The surface this nanobody covers is a patchwork of helices, loops and short strands, with both hydrophobic and charged side chains. It belongs to a nucleotidyltransferase domain-containing protein from the Bacteroidota/Chlorobiota group. All structures and binding effects here, however plausible, are computed rather than measured.

Target: MVKRHNRAILIAKKYIDHLRKNNIKVEKAYLYGSYANGRAHKDSDIDIVVVSSEFKGSRYDESVRLAKLRRPINLHISPLAYNPKDFTKQNLIPYEAMTNGIRIA

Starting nanobody: QVQLQESGGGLVQAGGSLRLSCAASGTIIRLSFSGWYRQAPGKERELVASINRRGITDYADSVKGRFTISRDNAKNTVYLQMNSLKPEDTAVYYCAVVERLAGLPGLSAEYWGQGTQVTVSS

Predicted starting complex, target first:
Amino acid sequence: MVKRHNRAILIAKKYIDHLRKNNIKVEKAYLYGSYANGRAHKDSDIDIVVVSSEFKGSRYDESVRLAKLRRPINLHISPLAYNPKDFTKQNLIPYEAMTNGIRIA
Amino acid sequence: QVQLQESGGGLVQAGGSLRLSCAASGTIIRLSFSGWYRQAPGKERELVASINRRGITDYADSVKGRFTISRDNAKNTVYLQMNSLKPEDTAVYYCAVVERLAGLPGLSAEYWGQGTQVTVSS
């Protein structure tokens, strides 16, 4: 299970590099969920929060745009876009990412 | 789409108890991350309690030992048992849930209820 966690971190970092090559300004990123807390299965989603001031549309639309970029990296990547103004502990997913997640960018 | 309905708020004397419920409806397979937040007038919204996918709970220091979060996945409901209530607990309490979007695998969303007022009189 340690090898799955290390592999998920490497996949997530490769995904962030891919986002940057596609002109997305990644300011912060976190791995959270099952891969961050040690309960992942081989088919579990790789939950990643991506923070960028360039995400000005709806979180849904920005997250779908990020999801389209996962294909050359890993189809289990589950990205979620946040503008920095919303990436605070007053929101549940940012709270979980900052408290129990692994910072990867 | 997920809809959240909070209930169980109201007026109670200090030292009393309330149990808040948050029933989730819509396209839900199971609850994963859930939490209760509260906001008093003139203050920022703060986390009160959370429960993750594994059932691991976390609490604000101000409520530890008095409040208990729990979840019933068969009913898609999150609860907050509030004991030994103090006037400082007076706030609007909001339920928050993270869930997978139906029809778009690998995407999640955070959903919020409209809030329920809890007022603790001295």

Numbering is sequential along each chain, not by an antibody scheme. Substitutions are always in the binder, and each mutant is built on and compared with the reference, the best design so far.

## Mutant 1

Binding with S34->N + P105->S is predicted to worsen sharply. In the reference, binder S34 in CDR1 only grazes target L92, and P105 in CDR3 grazes target R70. The mutant has no reliable pose, and this pair alone cannot tell us which change is responsible.

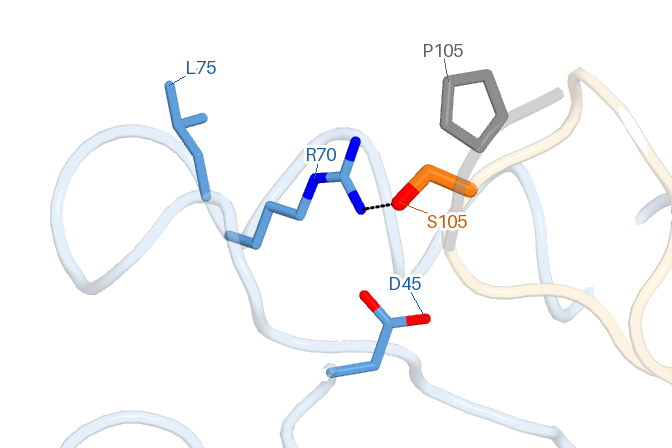
P105->S near target D45, R70 and L75, with the old side chain gray, the new one orange and target residues blue. Dashes in these pictures mark polar contacts in a single prediction; only those that persist from model to model count as bonds in the text.

## Mutant 2

For R54->K, the predicted effect on binding is neutral. Both side chains at this CDR2 position lie against target R39, so lysine keeps one positive charge beside another.

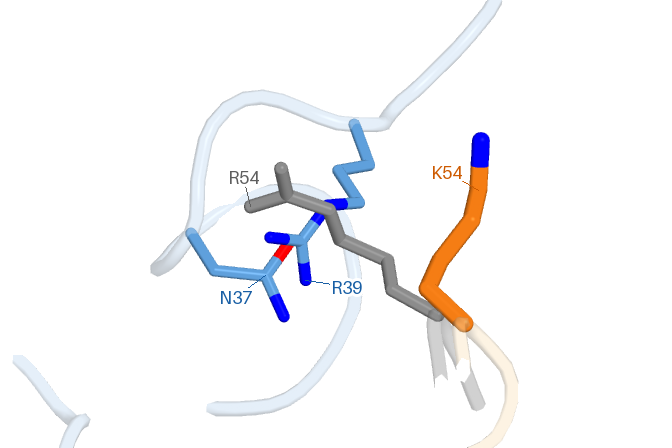
R54->K beside target N37 and R39.

## Mutant 3

Next is S34->I, expected to bind about as strongly as the reference. Isoleucine is larger and more hydrophobic than serine, yet it still only brushes target L92.

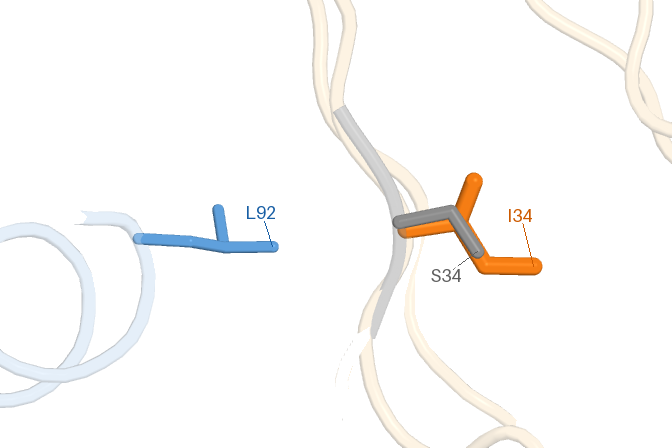
S34->I beside target L92.

## Mutant 4

Predicted binding with R100->S + E110->Y worsens greatly. In CDR3, R100 forms salt bridges to target D45 and D47, while E110 hydrogen-bonds to target Y82 and the L92 backbone. With both charges removed, no dependable pose remains. Either loss could be responsible.

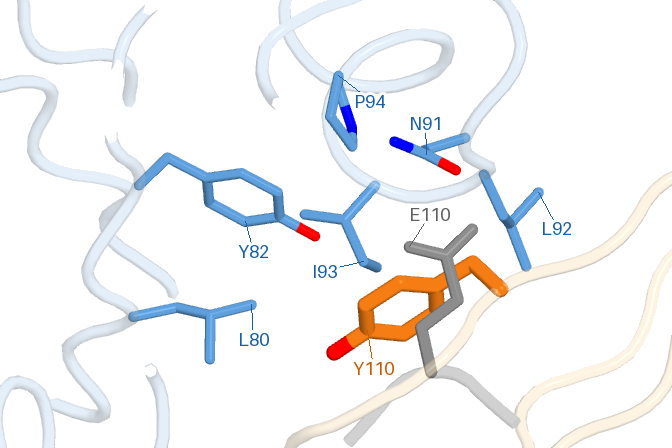
E110->Y among target Y82, N91, L92 and I93.

## Mutant 5

For E110->P, the computed effect is strongly unfavorable, with no convincing pose. Proline cannot reproduce the glutamate's hydrogen bonds to target Y82 and L92, and it also constrains the backbone. Those bonds probably help anchor CDR3.

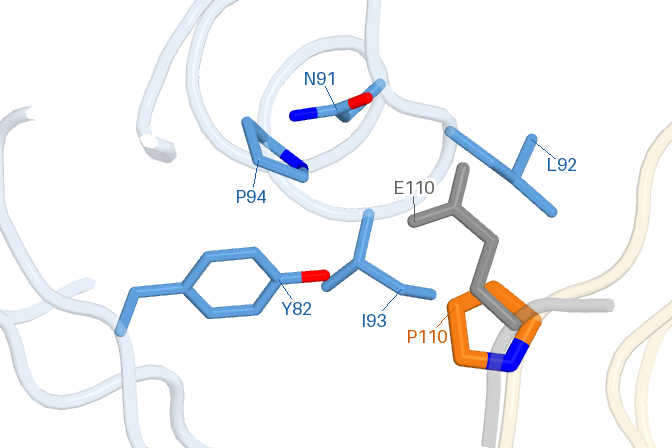
E110->P near target Y82, N91, L92 and I93.

## Mutant 6

With S108->T, the binder is predicted to match the reference. This CDR3 serine just reaches target L80. Threonine also skims target Y32, S78 and I93, but forms no firm contact.

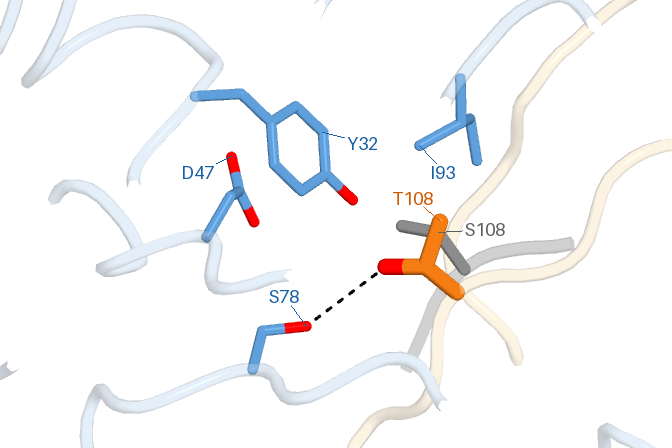
S108->T near target Y32, D47, S78 and I93.

## Mutant 7

Binding with S34->N alone is predicted to fall steeply, leaving no trustworthy pose. This substitution would therefore suffice to account for mutant 1. Since isoleucine fits, size is an unlikely cause. A polar amide may sit poorly near target L92, though serine's faint contact offers little explanation.

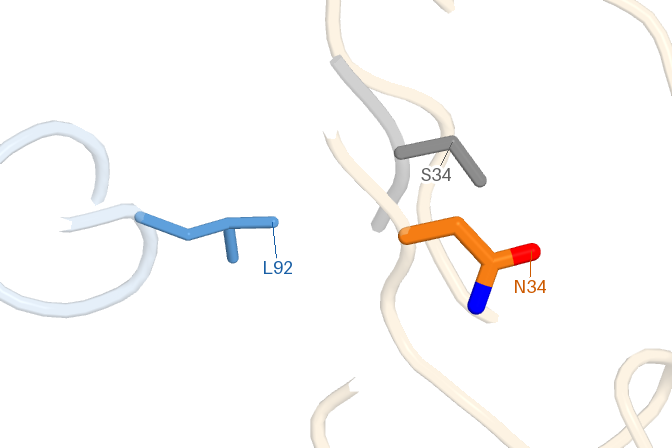
S34->N beside target L92.

## Mutant 8

For P105->Y, the predicted effect is strongly favorable, and this becomes the reference. Where proline hardly reaches target R70, tyrosine lies against V64, A67 and K68 on a target helix, and its backbone hydrogen-bonds to R70. Binder E110 also gains packing and a backbone hydrogen bond with target I93. The ring probably covers nonpolar surface, including the lysine's carbon chain, that proline leaves exposed.

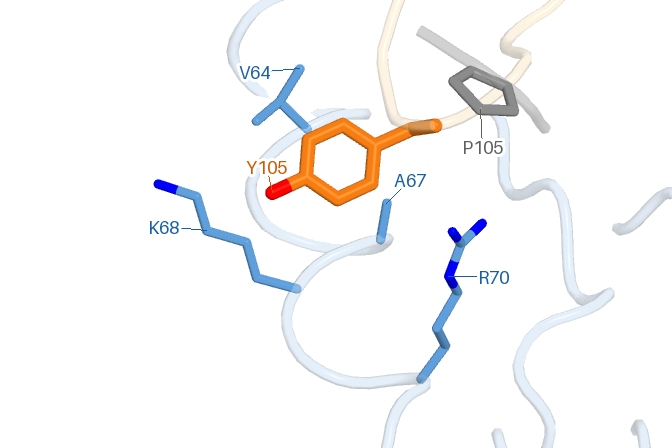
P105->Y with target V64, A67, K68 and R70.

## Mutant 9

Next, R53->S + R54->G is expected to bind more strongly than the reference, and both substitutions carry forward. The two CDR2 arginines sit by target R39, one glancing and one packed against it. Now S53 hydrogen-bonds to target N37, and the G54 backbone to R39. Binder N52 also picks up target E96, and F33 reaches target I93. Less charge repulsion and bulk plausibly let the loop settle, though the credit belongs to the pair.

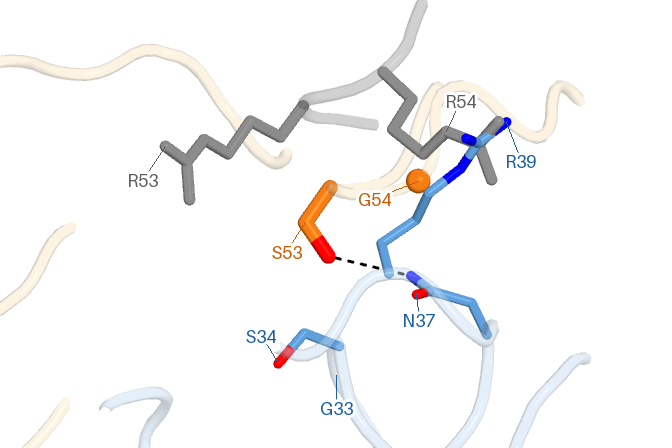
R53->S + R54->G beside target S34, N37 and R39.

## Mutant 10

Predicted binding with F33->L + D58->P improves, making this the reference. In CDR1, leucine keeps phenylalanine's contacts with target L92 and E96 but loses I93. In CDR2, proline rests on target Y95 without aspartate's hydrogen bond. The bond from binder G54 to target R39 also goes, so the contacts do not explain the gain.

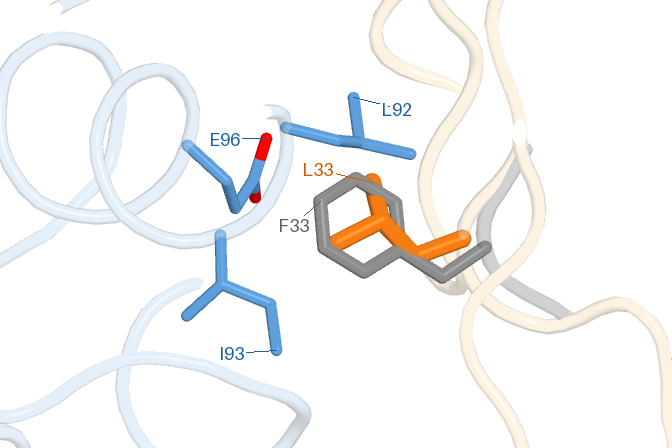
F33->L near target L92, I93 and E96.

## Mutant 11

For S34->N + R100->H, the computed effect is unfavorable. Histidine hydrogen-bonds to target D45 and D47, but gives up arginine's salt bridges and its bond to target S78. A mostly neutral ring is probably a poorer partner for these acids. N34, which just grazes target L92 in a pose that survives this time, may share the blame.

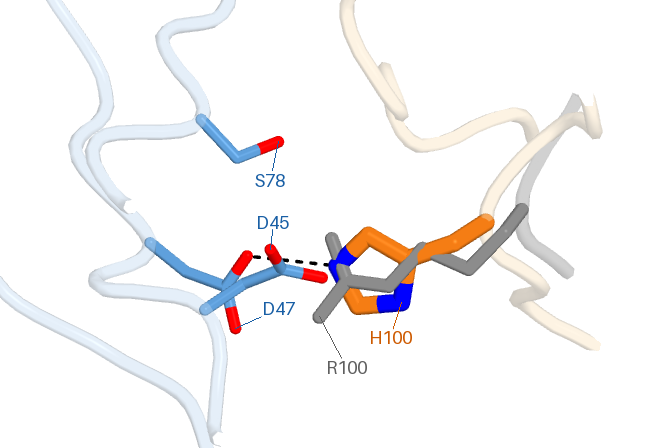
R100->H near target D45, D47 and S78.

## Mutant 12

With G54->W + P58->W, the binder is predicted to bind much more weakly than the reference. The tryptophans pack on target R39 and Y95 respectively, and binder L107 gains target P79. However, binder N52 loses target E96, and S53 loses target N37. The bulky rings seem to shift CDR2 away from its polar partners.

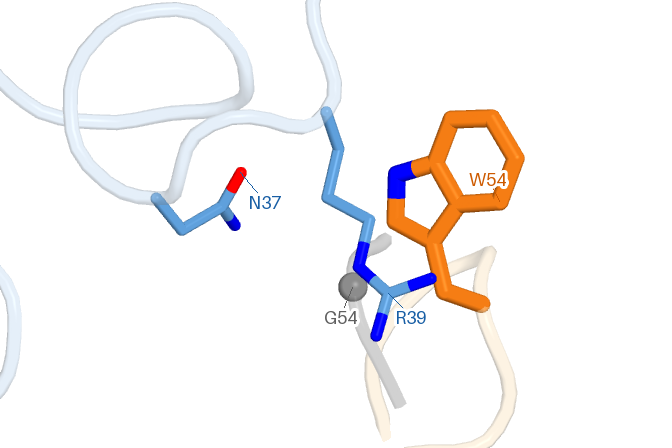
G54->W beside target N37 and R39.

## Mutant 13

Binding with S50->A is predicted to hold, and the reference stays. Serine lightly touches target L92 and Y95, alanine only L92, while binder I56 gains packing with target N100. The hydroxyl appears dispensable.

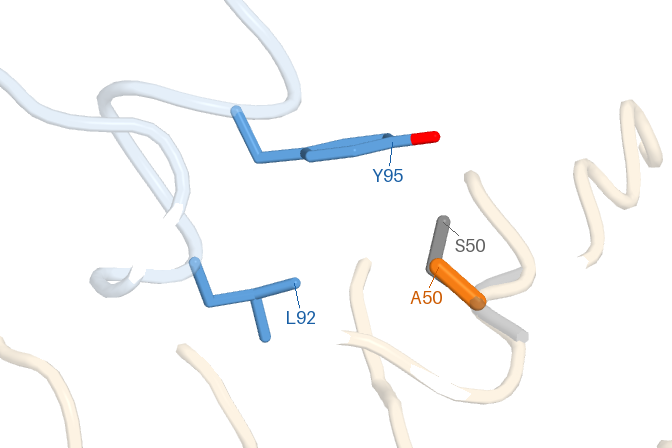
S50->A near target L92 and Y95.

## Mutant 14

For S53->N + S108->Y, the predicted effect is unfavorable. Asparagine keeps the bond to target N37, and tyrosine replaces serine's faint contacts with a hydrogen bond to target D45. Meanwhile, binder R100 loses its packing on D45, its salt bridge to D47 and its bond to S78. Tyrosine may be crowding out the arginine, though neither change is tested alone.

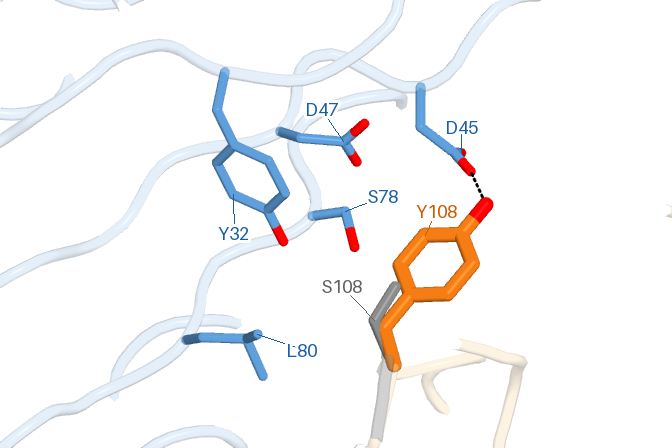
S108->Y among target Y32, D45, D47, S78 and L80.

## Mutant 15

Next, Y105->F + L107->I is expected to bind about as well as the reference, which stays. Phenylalanine covers target V64, A67 and K68 as tyrosine does, and isoleucine keeps leucine's contacts with target Y60, S63 and V64. Binder L33 also reaches target I93. This helix seems to need nonpolar coverage more than a hydroxyl.

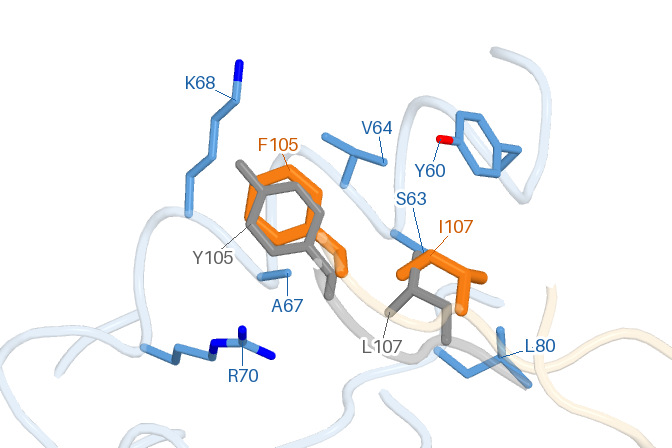
Y105->F + L107->I along target Y60, S63, V64, A67 and K68.

## Mutant 16

Binding with G54->V + P58->F is predicted to worsen markedly. Valine presses on target N37 and R39, which glycine only skims, and phenylalanine takes proline's place on target Y95. As in mutant 12, binder S53 loses its bond to N37, and N52 loses packing on target E96. Added bulk at either position may displace the loop.

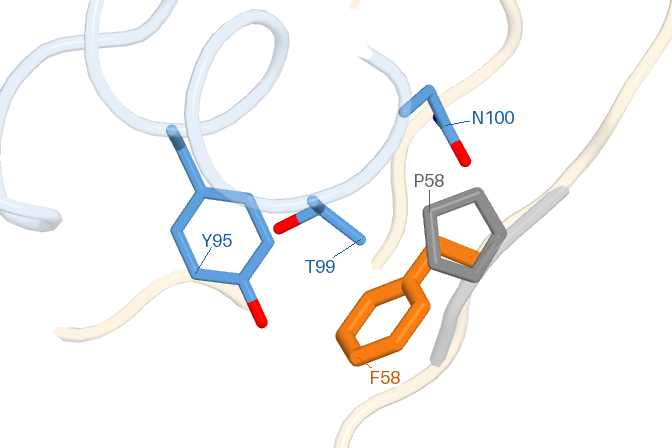
P58->F near target Y95, T99 and N100.

## Mutant 17

For N52->H + I56->T, the modelled effect is unfavorable. Histidine keeps the bond to target E96 and adds packing on N37, while threonine loses isoleucine's light touch on target N37 and N100. Binder S53 no longer bonds to N37, and P58 leaves target Y95. The pair apparently disturbs how CDR2 sits.

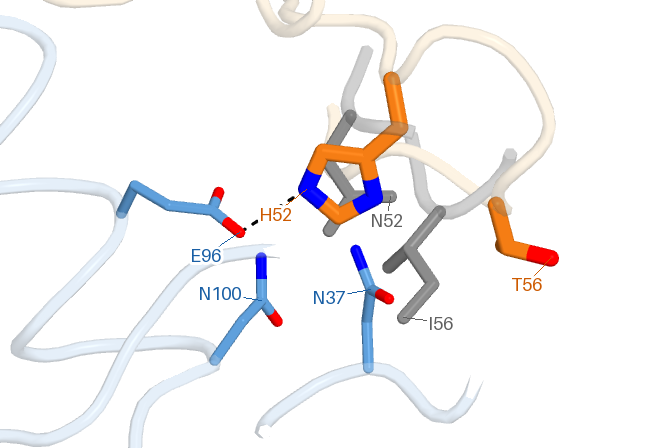
N52->H + I56->T near target N37, E96 and N100.

## Mutant 18

With L33->V + Y105->T, the binder is predicted to bind more weakly than the reference. Valine retains leucine's contacts with target L92 and E96. Threonine gives up target V64, A67 and K68 and only grazes R70, while binder L107 loses V64. Uncovering the helix is the likelier cause, though the substitutions are not separated.

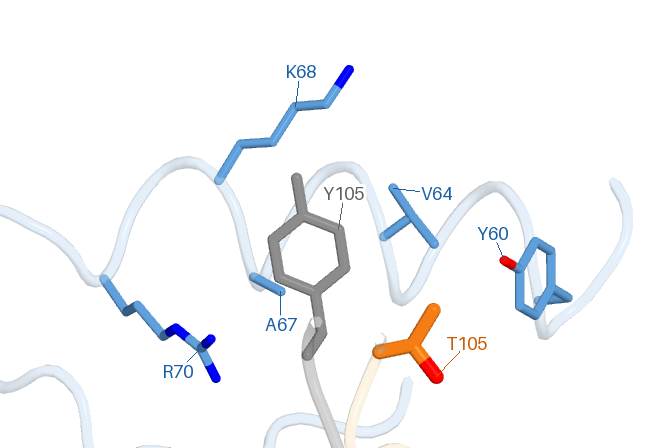
Y105->T near target V64, A67, K68 and R70.

## What this target wants

The best design is mutant 10, carrying F33->L + R53->S + R54->G + D58->P + P105->Y. It is predicted to bind far better than the start, with a confidently modelled interface.

Final sequence: QVQLQESGGGLVQAGGSLRLSCAASGTIIRLSLSGWYRQAPGKERELVASINSGGITPYADSVKGRFTISRDNAKNTVYLQMNSLKPEDTAVYYCAVVERLAGLYGLSAEYWGQGTQVTVSS

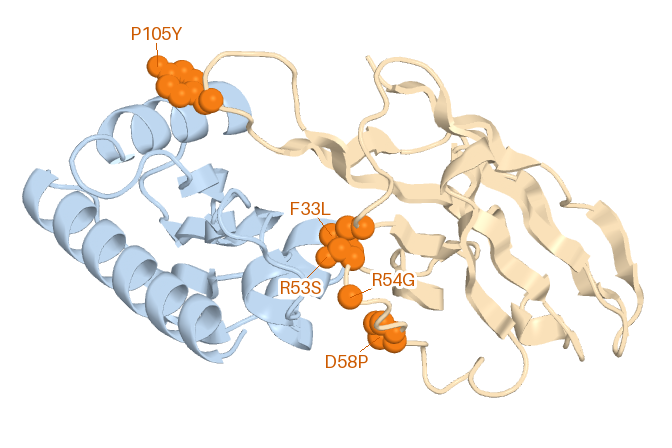
The final complex, with the target pale blue, the binder pale orange and side chains that differ from the start as orange spheres.

In CDR3, the predictions favor an aromatic ring at binder position 105 and an aliphatic residue at 107, covering the target helix from Y60 to K68. They favor keeping R100 against target D45 and D47, and E110 against the backbone of target L92 and I93.

Binder L33, A96 and V98 pack around target L92, while framework Y37, E44 and R45 hydrogen-bond to the target's K89 to L92 stretch. Of these, only position 33 is varied here.

In CDR2, the predictions favor compact, uncharged residues: N52 bonded to target E96, S53 bonded to target N37, glycine at 54, and proline at 58 on target Y95. That evidence comes from paired changes.

In the binder, they argue against asparagine at 34 and proline at 110. Less certainly, they also disfavor positive charges facing target R39, bulky hydrophobic residues at 54 and 58 together, and a large side chain at 108 that could crowd R100.